The binder covers a patch of a Bacillus DUF4937 domain-containing protein where a helical surface, rich in acidic side chains, meets strands bearing hydrophobic residues and a lysine.

Target: MLIKKIVCETDVANAEVFAQAQSRWGALSRVNGFVKQAGGWRKNADGLFIAEIISVWENRQAYDHFMENEHDRIYEENEQKAAILSIEVMLYEEDEPFIHGLLHHPDIRYEPDWTVVRT

The starting design is an antibody Fv: VH: QVQLQQSGPRLVRPSQTLSLTCAISGDSVSGYDYAWSWIRQSPSRGLEWLGRTVVFPNQINDYAVSVKSRITVNPDTSRNQFTLQLNSVTPEDTALYYCARSIYHGPENPSVKFSYWGQGTLVTVSS VL: QSALTQPASVSGSPGQSITISCTGTSSNIGSNDQVNWYQQHPDKAPKVLLYEVSLRSSGVSSRFSGSKSGNTASLTISGLQAEDQADYHCSSLDSNGNAVFGGGTKLTVL

Modelled complex:
Amino acid sequence: MLIKKIVCETDVANAEVFAQAQSRWGALSRVNGFVKQAGGWRKNADGLFIAEIISVWENRQAYDHFMENEHDRIYEENEQKAAILSIEVMLYEEDEPFIHGLLHHPDIRYEPDWTVVRT
Amino acid sequence: QVQLQQSGPRLVRPSQTLSLTCAISGDSVSGYDYAWSWIRQSPSRGLEWLGRTVVFPNQINDYAVSVKSRITVNPDTSRNQFTLQLNSVTPEDTALYYCARSIYHGPENPSVKFSYWGQGTLVTVSS
Amino acid sequence: QSALTQPASVSGSPGQSITISCTGTSSNIGSNDQVNWYQQHPDKAPKVLLYEVSLRSSGVSSRFSGSKSGNTASLTISGLQAEDQADYHCSSLDSNGNAVFGGGTKLTVL
């Protein structure tokens, strides 16, 4: 499966704006080849709030099709960019037995409203 | 839907600056998931990538070695567009110029898959 | 001089298979799997046909397949059709993260 890991720095003033924008990804549940998305918060060594999001896709083709054809509508309608101070994106493949651990990391305080599951 | 619309002159004299504009609709030039490139095509060299800009979170520009000393790619977030400037042109710069978008996930995960292209602008460099 | 080497032209008859080669170096094709193929009909922009060596873009026929061995990538078109007559371009990612292209191959269907 393809994993997209997103790591965003926010400050306290932008954390709620980020969280509200992140809760509006429900349209992903109907995207072909989407599997699951979850995320939450941790603090870095400097005390900044770090958002981590894991998005799981059946394969690279499904992810690329989404990025080329569907992502821009969702991105343009959300105010999430304005709340981002910095962003890092990682793409990698992972076997299904390890997916649960990626979505249930002990250092992350998960936000239930950020969870999206395919329908 | 994302569309790239090009504009600019079709005839440029030798030693002048070639300037082209690529206007973006259906996306933002400052989006964090994409990079914006200029690519040209000539019978003698085929397709040639010239350079790209990435605007967010920090502007990063990368240029082909062949044009690095003469090229600038500038984003314009207020007009949602990006421009090519190519200085000191010669007849060898005569080509069909395209703007294009690719997925970009930082310098460790660049993509060179150009799935959206402008309509192309044929630029002739001649006296 | 193109960074990647393609034959200038290839030809085939309807129903045949053909292969177009794209040869680079250990610093581009040999170092990563960002090898893409574009189809270009006259007066049109290139269209992504294959990416990541062998993945087909949405709507691309399974007659198109890709492979890579060492520093050489290959595009194979089986069951040639008249509409396959076009220019074909390969691209790769170089060690600096920049795009590099082949010189292009004109496919003629006879």
């Amino acid at each position: 499966m393809l994993i997209k890991k997103i790591v965003c720095e926010t400050d306290v003033a932008n954390a709620e704006v980020f969280a509200q924008a992140q809760s509006r990804w429900g349209a992903l549940s109907r995207v072909n080849g989407f599997v699951k998305q979850a995320g939450g918060w941790r603090k870095n060594a400097d005390g900044l709030f770090i958002a981590e999001i894991i998005s799981v896709w059946e394969n690279r083709q499904a992810y690329d099709h989404f990025m080329e054809n569907e992502h821009d509508r969702i991105y343009e309608e959300n105010e999430q960019k304005a709340a981002i101070l910095s962003i890092e994106v990682m793409l990698y493949e992972e076997d299904e037995p390890f997916i649960h651990g990626l979505l249930h990391h002990p250092d992350i305080r998960y936000e239930p409203d950020w969870t999206v599951v395919r329908t | 839907q994302v569309q790239l619309q090009q504009s600019g002159p079709r005839l440029v004299r030798p030693s002048q600056t070639l300037s082209l504009t690529c206007a973006i609709s259906g996306d933002s030039v400052s989006g964090y998931d994409y990079a914006w490139s200029w690519i040209r095509q000539s019978p003698s060299r085929g397709l040639e990538w010239l350079g790209r800009t990435v605007v967010f979170p920090n502007q990063i520009n990368d240029y082909a070695v062949s044009v690095k000393s003469r090229i600038t790619v500038n984003p314009d977030t207020s007009r949602n567009q990006f421009t090519l400037q190519l200085n000191s042109v010669t007849p060898e710069d005569t080509a069909l110029y395209y703007c294009a978008r690719s997925i970009y996930h930082g310098p460790e995960n660049p993509s060179v898959k150009f799935s959206y292209w402008g309509q192309g602008t044929l630029v002739t460099v001649s006296s | 001089q193109s960074a990647l080497t393609q034959p200038a032209s290839v030809s085939g008859s309807p129903g045949q298979s053909i292969t177009i080669s794209c040869t680079g170096t250990s610093s581009n094709i040999g170092s990563n799997d960002q090898v893409n193929w574009y189809q270009q009909h006259p007066d049109k922009a290139p269209k992504v046909l294959l990416y990541e060596v062998s993945l087909r873009s949405s709507g691309v026929s399974s007659r198109f397949s890709g492979s890579k061995s060492g520093n050489t990538a290959s595009l194979t078109i089986s069951g040639l059709q008249a509409e396959d007559q076009a220019d074909y371009h390969c691209s790769s990612l170089d060690s600096n993260g920049n795009a590099v292209f082949g010189g292009g191959t004109k496919l003629t269907v006879l």

Residues marked heavy or light belong to the binder and all others to the target, with numbering sequential along each chain. Every structure and every effect on binding here is computed rather than measured, and rests on how a structure prediction model judges the interface.

## Variant 1: light 55 and 58

In CDR-L2, light L55 rests against R60 and Q61, while light S58 grazes H65. What do the larger side chains of light L55F and S58M bring?

Prediction: Binding is expected to stay about the same, and the starting design remains the running best. Light M58 packs against H65, but light F55 keeps only Q61, and hydrogen bonds elsewhere to E68 and Q61 disappear. Gains and losses may cancel.

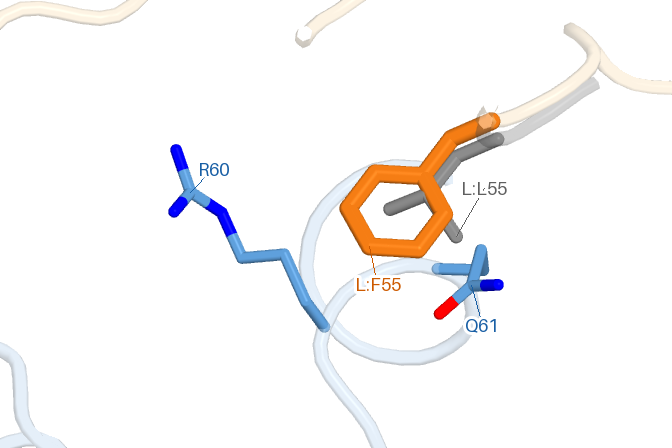
Light L55F is shown with the old side chain gray, the new one orange, and target R60 and Q61 blue. The close-ups each come from a single predicted structure, whose polar contacts are dashed; a bond that most other predictions lack is treated as absent in the text.

## Variant 2: heavy 34 and 56

Heavy Y34, in CDR-H1, lies against M67 and D72 and hydrogen-bonds to H71, D72 and the M67 backbone. Heavy F56, in CDR-H2, contacts K81 and I84. How do heavy Y34L and F56L fare?

Prediction: The pair is predicted to impair binding severely and is dropped. The model finds no reliable placement for the binder. Leucine may fill less of the space these rings occupy, though neither replacement can be blamed alone.

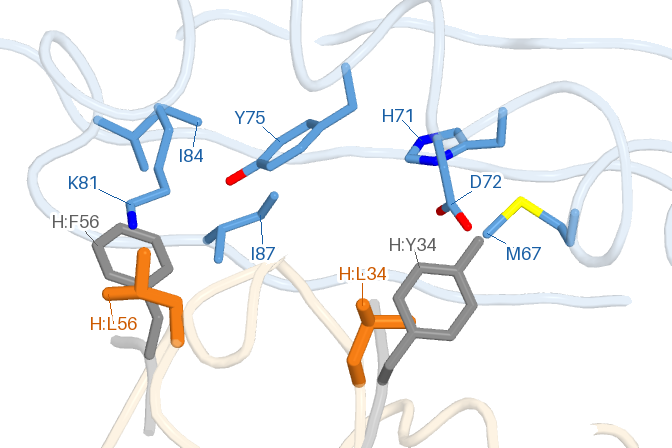
Heavy Y34L and F56L are laid onto the earlier pose, near M67, H71, D72, K81 and I84.

## Variant 3: heavy 32 and 101

Heavy Y32, in CDR-H1, touches Y75 and I87, and heavy R101, in CDR-H3, forms a salt bridge with D72. What follows from heavy Y32F with R101T?

Prediction: The predicted effect is strongly negative, with no trustworthy pose, so neither is kept. Threonine lacks arginine's reach and charge, which plausibly matters beside an acidic helix.

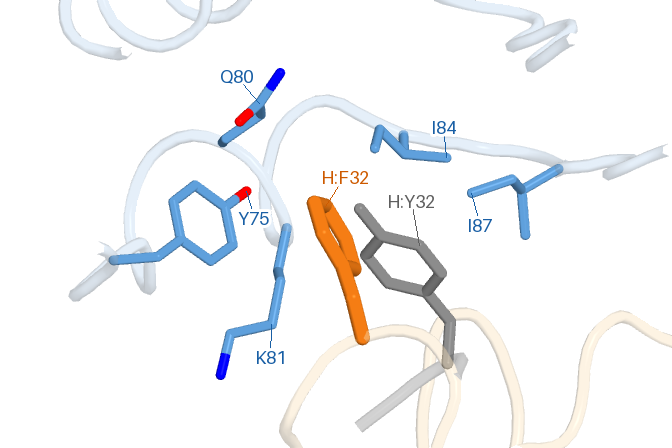
Heavy Y32F appears with Y75, K81, I84 and I87.

## Variant 4: heavy 32

What does heavy Y32F do alone, removing just the hydroxyl from the ring against Y75 and I87?

Prediction: Predicted binding is essentially unchanged, and the running best stands. The ring keeps both contacts and its backbone hydrogen-bonds to E77, while heavy N109 loses its bond to the V89 backbone. The hydroxyl seems dispensable, which points to heavy R101T as the trouble in variant 3.

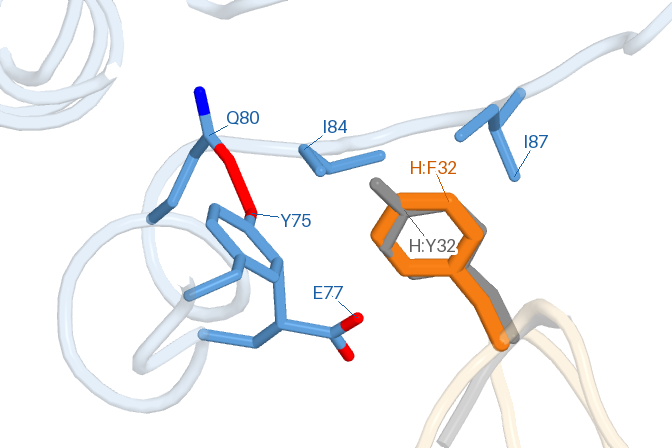
Heavy Y32F is drawn among Y75, E77, I84 and I87.

## Variant 5: heavy 32 and 33, light 57

Next to heavy Y32, heavy D33 forms a salt bridge with K4, touches M67 and hydrogen-bonds to H71. Light S57, in CDR-L2, has no lasting contact. What if heavy Y32F comes with heavy D33E and light S57A?

Prediction: This combination is expected to enhance affinity and becomes the running best. Heavy E33 keeps K4 and M67 but gives up H71, heavy F32 rests on I87, and light A57 remains unengaged. Glutamate's extra methylene may place its charge more comfortably, but this variant cannot apportion the credit.

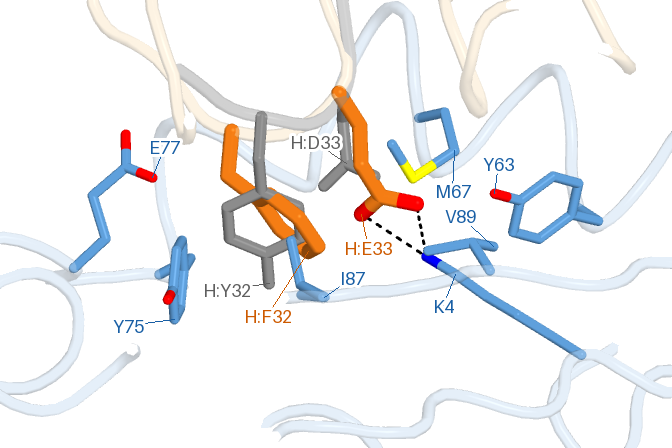
Heavy D33E and Y32F are shown with K4, M67, Y75 and I87.

## Variant 6: heavy 31 and 103

Heavy G31, in CDR-H1, makes no consistent contact, while heavy I103, in CDR-H3, sits on M67 and E68. How does the interface respond to heavy G31K and I103L?

Prediction: The variant is superior by the score, and both replacements carry forward. Heavy K31 forms a salt bridge with D72 and leans on Y75, heavy L103 contacts M67, and heavy F32 now reaches V89. A positive charge facing the acidic helix is an appealing explanation, although leucine's shape may contribute.

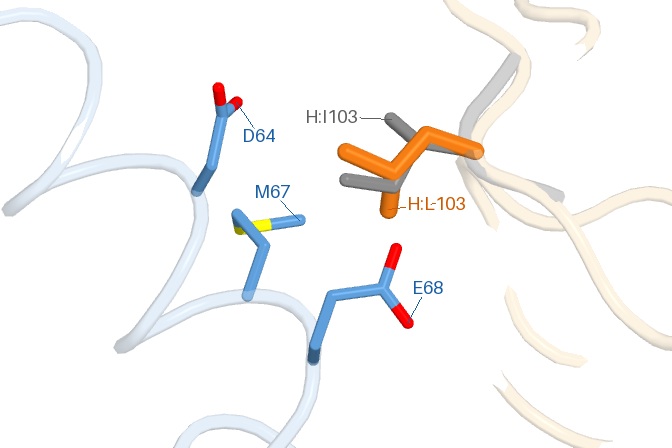
Heavy I103L is seen beside D64, M67 and E68.

## Variant 7: heavy 27, 56 and 113

Heavy D27, in CDR-H1, sits near the similarly charged D72. Heavy F56 contacts K81 and I84, and heavy K113, in CDR-H3, brushes D64 and E68. What comes of heavy D27I, F56T and K113G together?

Prediction: They are expected to reduce affinity greatly and are discarded. The binder adopts another pose, with heavy I27 on E94, heavy G113 just reaching F98, and heavy T56 without a steady partner. Losing the ring or the lysine may outweigh any relief of charge repulsion.

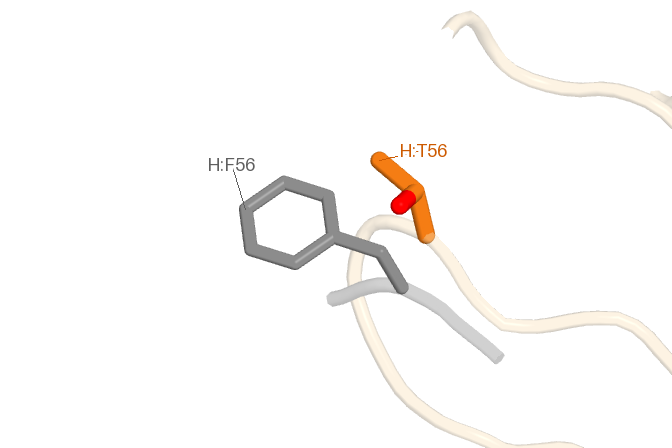
Heavy F56T is shown with the old binder laid onto the new pose and no target residue close enough to draw.

## Variant 8: heavy 34

In the running best, heavy Y34 packs against M67 and hydrogen-bonds to its backbone and to H71. What happens when heavy Y34F keeps the ring and removes the hydroxyl?

Prediction: The replacement is predicted to improve binding and joins the running best. Heavy F34 retains only the M67 packing. Heavy F32 gains a backbone hydrogen bond to E77, while heavy R101 loses its D72 salt bridge and heavy Y116 its bond to the E68 backbone. These contacts do not readily explain the gain. Perhaps burying the hydroxyl costs more than its hydrogen bonds repay.

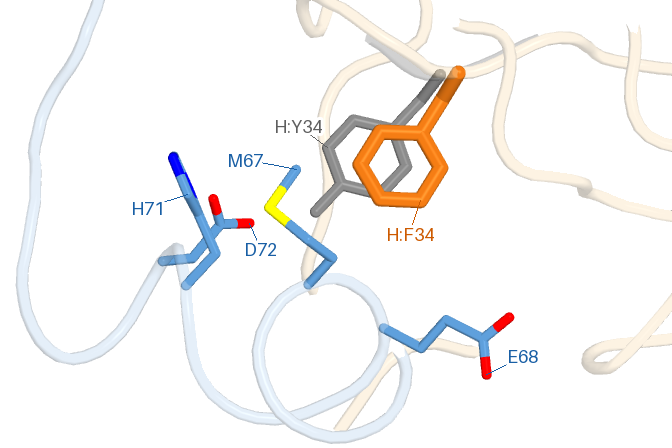
Heavy Y34F appears with M67, E68, H71 and D72.

## Variant 9: heavy 33

Heavy E33 pairs with K4 and touches M67. What is the effect of heavy E33D, with the same charge on a shorter side chain?

Prediction: The predicted effect is large and negative, so glutamate stays. Heavy D33 keeps both partners, but neighbouring heavy F32 leaves V89 and packs against E77, K81 and I84. The shorter acid may tug the loop out of position to reach K4. This supports a role for heavy D33E in variant 5.

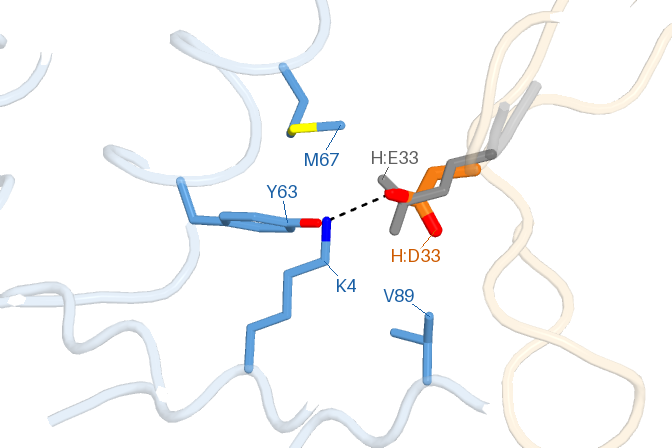
Heavy E33D is drawn with K4, Y63, M67 and V89.

## Variant 10: heavy 103

Heavy L103 now lies against M67 and E68. How does heavy L103N, similar in size but polar, compare?

Prediction: It is far inferior by the score and is set aside. No dependable pose emerges. An amide probably suits the greasy side chain of M67 much less than leucine or isoleucine does.

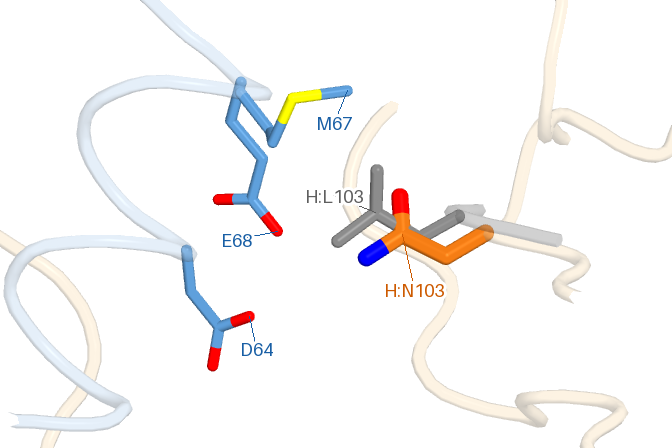
Heavy L103N is shown near D64, M67 and E68.

## Variant 11: heavy 31 and 33

Heavy K31 lies along H71 and D72, forming a salt bridge with the latter, and heavy E33 contacts K4 and M67. Where do heavy K31N and E33D lead?

Prediction: Affinity is expected to fall sharply, leaving the running best unchanged. The pose shifts, heavy N31 only skims H71 and D72, and heavy D33 keeps its partners. Heavy S30 loses its backbone bond to K81, and heavy L103 leaves E68. Since heavy E33D is already damaging alone, the cost of losing the lysine is uncertain.

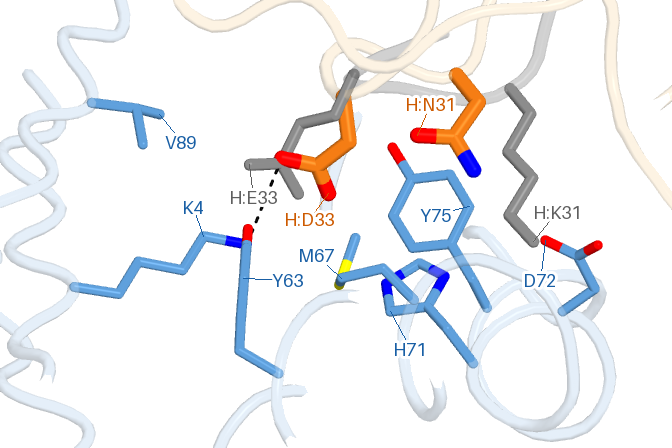
Heavy E33D and K31N appear with K4, M67, H71 and D72.

## Variant 12: heavy 33 and 34

Heavy E33 and F34 both touch M67, with the glutamate also bridging to K4. What if heavy E33D and F34Y restore the starting pair?

Prediction: The reversal is predicted to impair binding greatly and is not kept. Hydrogen bonds return from heavy Y34 to the M67 backbone and from heavy Y116 to the E68 backbone. Heavy D33 holds K4 and M67, yet heavy F32 again loses V89, suggesting that the regained bonds cannot offset the shorter acid.

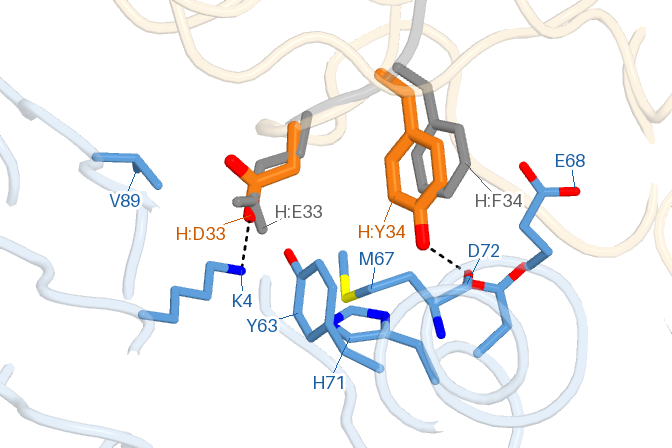
Heavy E33D and F34Y are seen with K4, M67, E68 and V89.

## Variant 13: heavy 34, 101 and 105

Heavy F34 rests on M67, and heavy R101 hydrogen-bonds to the E68 backbone. Heavy H105, in CDR-H3, hydrogen-bonds to Y63 and nestles against Y63, V89 and L91. What do heavy F34K, R101H and H105L do?

Prediction: The variant is far inferior by the score and is dropped, with the binder's placement unresolved. A charge against methionine, a shorter reach toward the helix and the loss of histidine's hydrogen bonding could each contribute.

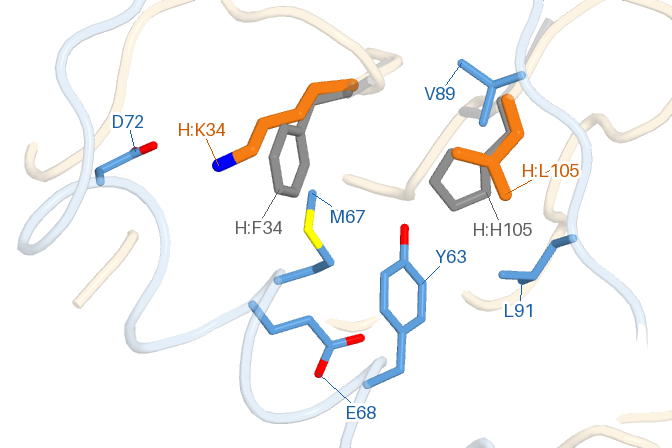
Heavy H105L and F34K are drawn with Y63, M67, V89 and L91.

## Variant 14: heavy 109

Heavy N109, in CDR-H3, now makes only glancing contact with V89. What changes with heavy N109S?

Prediction: The predicted effect is roughly neutral, and asparagine stays. Serine has no persistent contact, while light E52 gains a salt bridge with R60. The position appears peripheral.

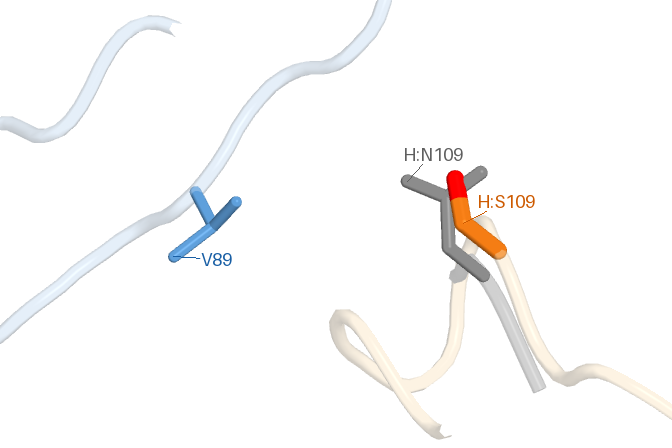
Heavy N109S is shown beside V89.

## Variant 15: heavy 32 and light 51

Heavy F32 covers I87 and V89, and its backbone bonds to E77. Light Y51, in the framework, packs against D64 and hydrogen-bonds to it. How do heavy F32N and light Y51I fare?

Prediction: The pair is expected to reduce affinity greatly and is not adopted. The binder docks differently, with heavy N32 grazing E93 and light I51 on F98. One or both rings probably help hold the earlier orientation.

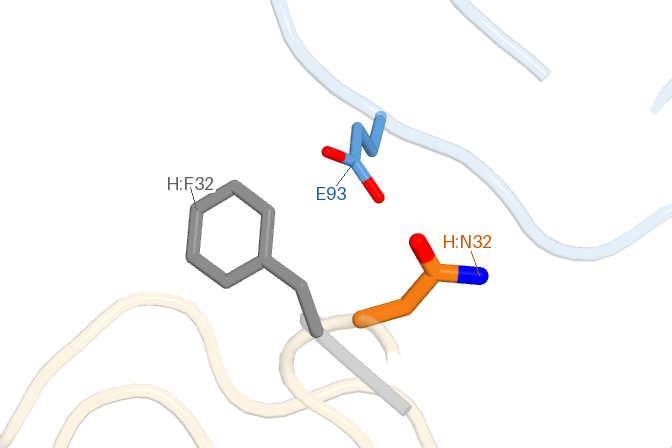
Heavy F32N appears near E93, with the old binder laid onto the new pose.

## What the target wants

The overall best is variant 8, far superior to the start by the score. It carries heavy G31K, Y32F, D33E, Y34F and I103L, plus light S57A.

Final design: VH: QVQLQQSGPRLVRPSQTLSLTCAISGDSVSKFEFAWSWIRQSPSRGLEWLGRTVVFPNQINDYAVSVKSRITVNPDTSRNQFTLQLNSVTPEDTALYYCARSLYHGPENPSVKFSYWGQGTLVTVSS VL: QSALTQPASVSGSPGQSITISCTGTSSNIGSNDQVNWYQQHPDKAPKVLLYEVSLRASGVSSRFSGSKSGNTASLTISGLQAEDQADYHCSSLDSNGNAVFGGGTKLTVL

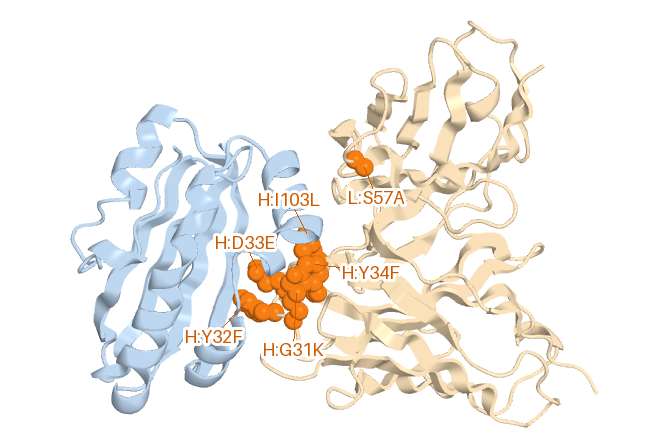
The whole final complex shows the target pale blue, the binder pale orange, and side chains that differ from the start as orange spheres.

The predictions favor an interface carried by CDR-H1 and CDR-H3. The clearest preferences, each tested alone, surround M67: glutamate over aspartate at heavy 33 to meet K4, phenylalanine over tyrosine at heavy 34, and hydrophobic leucine over asparagine at heavy 103.

Combined replacements suggest, less firmly, keeping rings at heavy 32 against I87 and V89, heavy 56 against K81 and I84, and light 51 against D64. The same holds for histidine at heavy 105, against Y63 and the strands, and for basic side chains at heavy 31, 101 and 113, facing D72 and E68. The changes tried at heavy 109 and light 55 and 58 make little difference.

The predictions argue against shortening heavy 33, making the hydrophobic contacts to M67 polar, and trading interface rings for smaller side chains. On this surface, they appear to favor well-fitted packing and charges with the right reach over additional hydrogen bonds.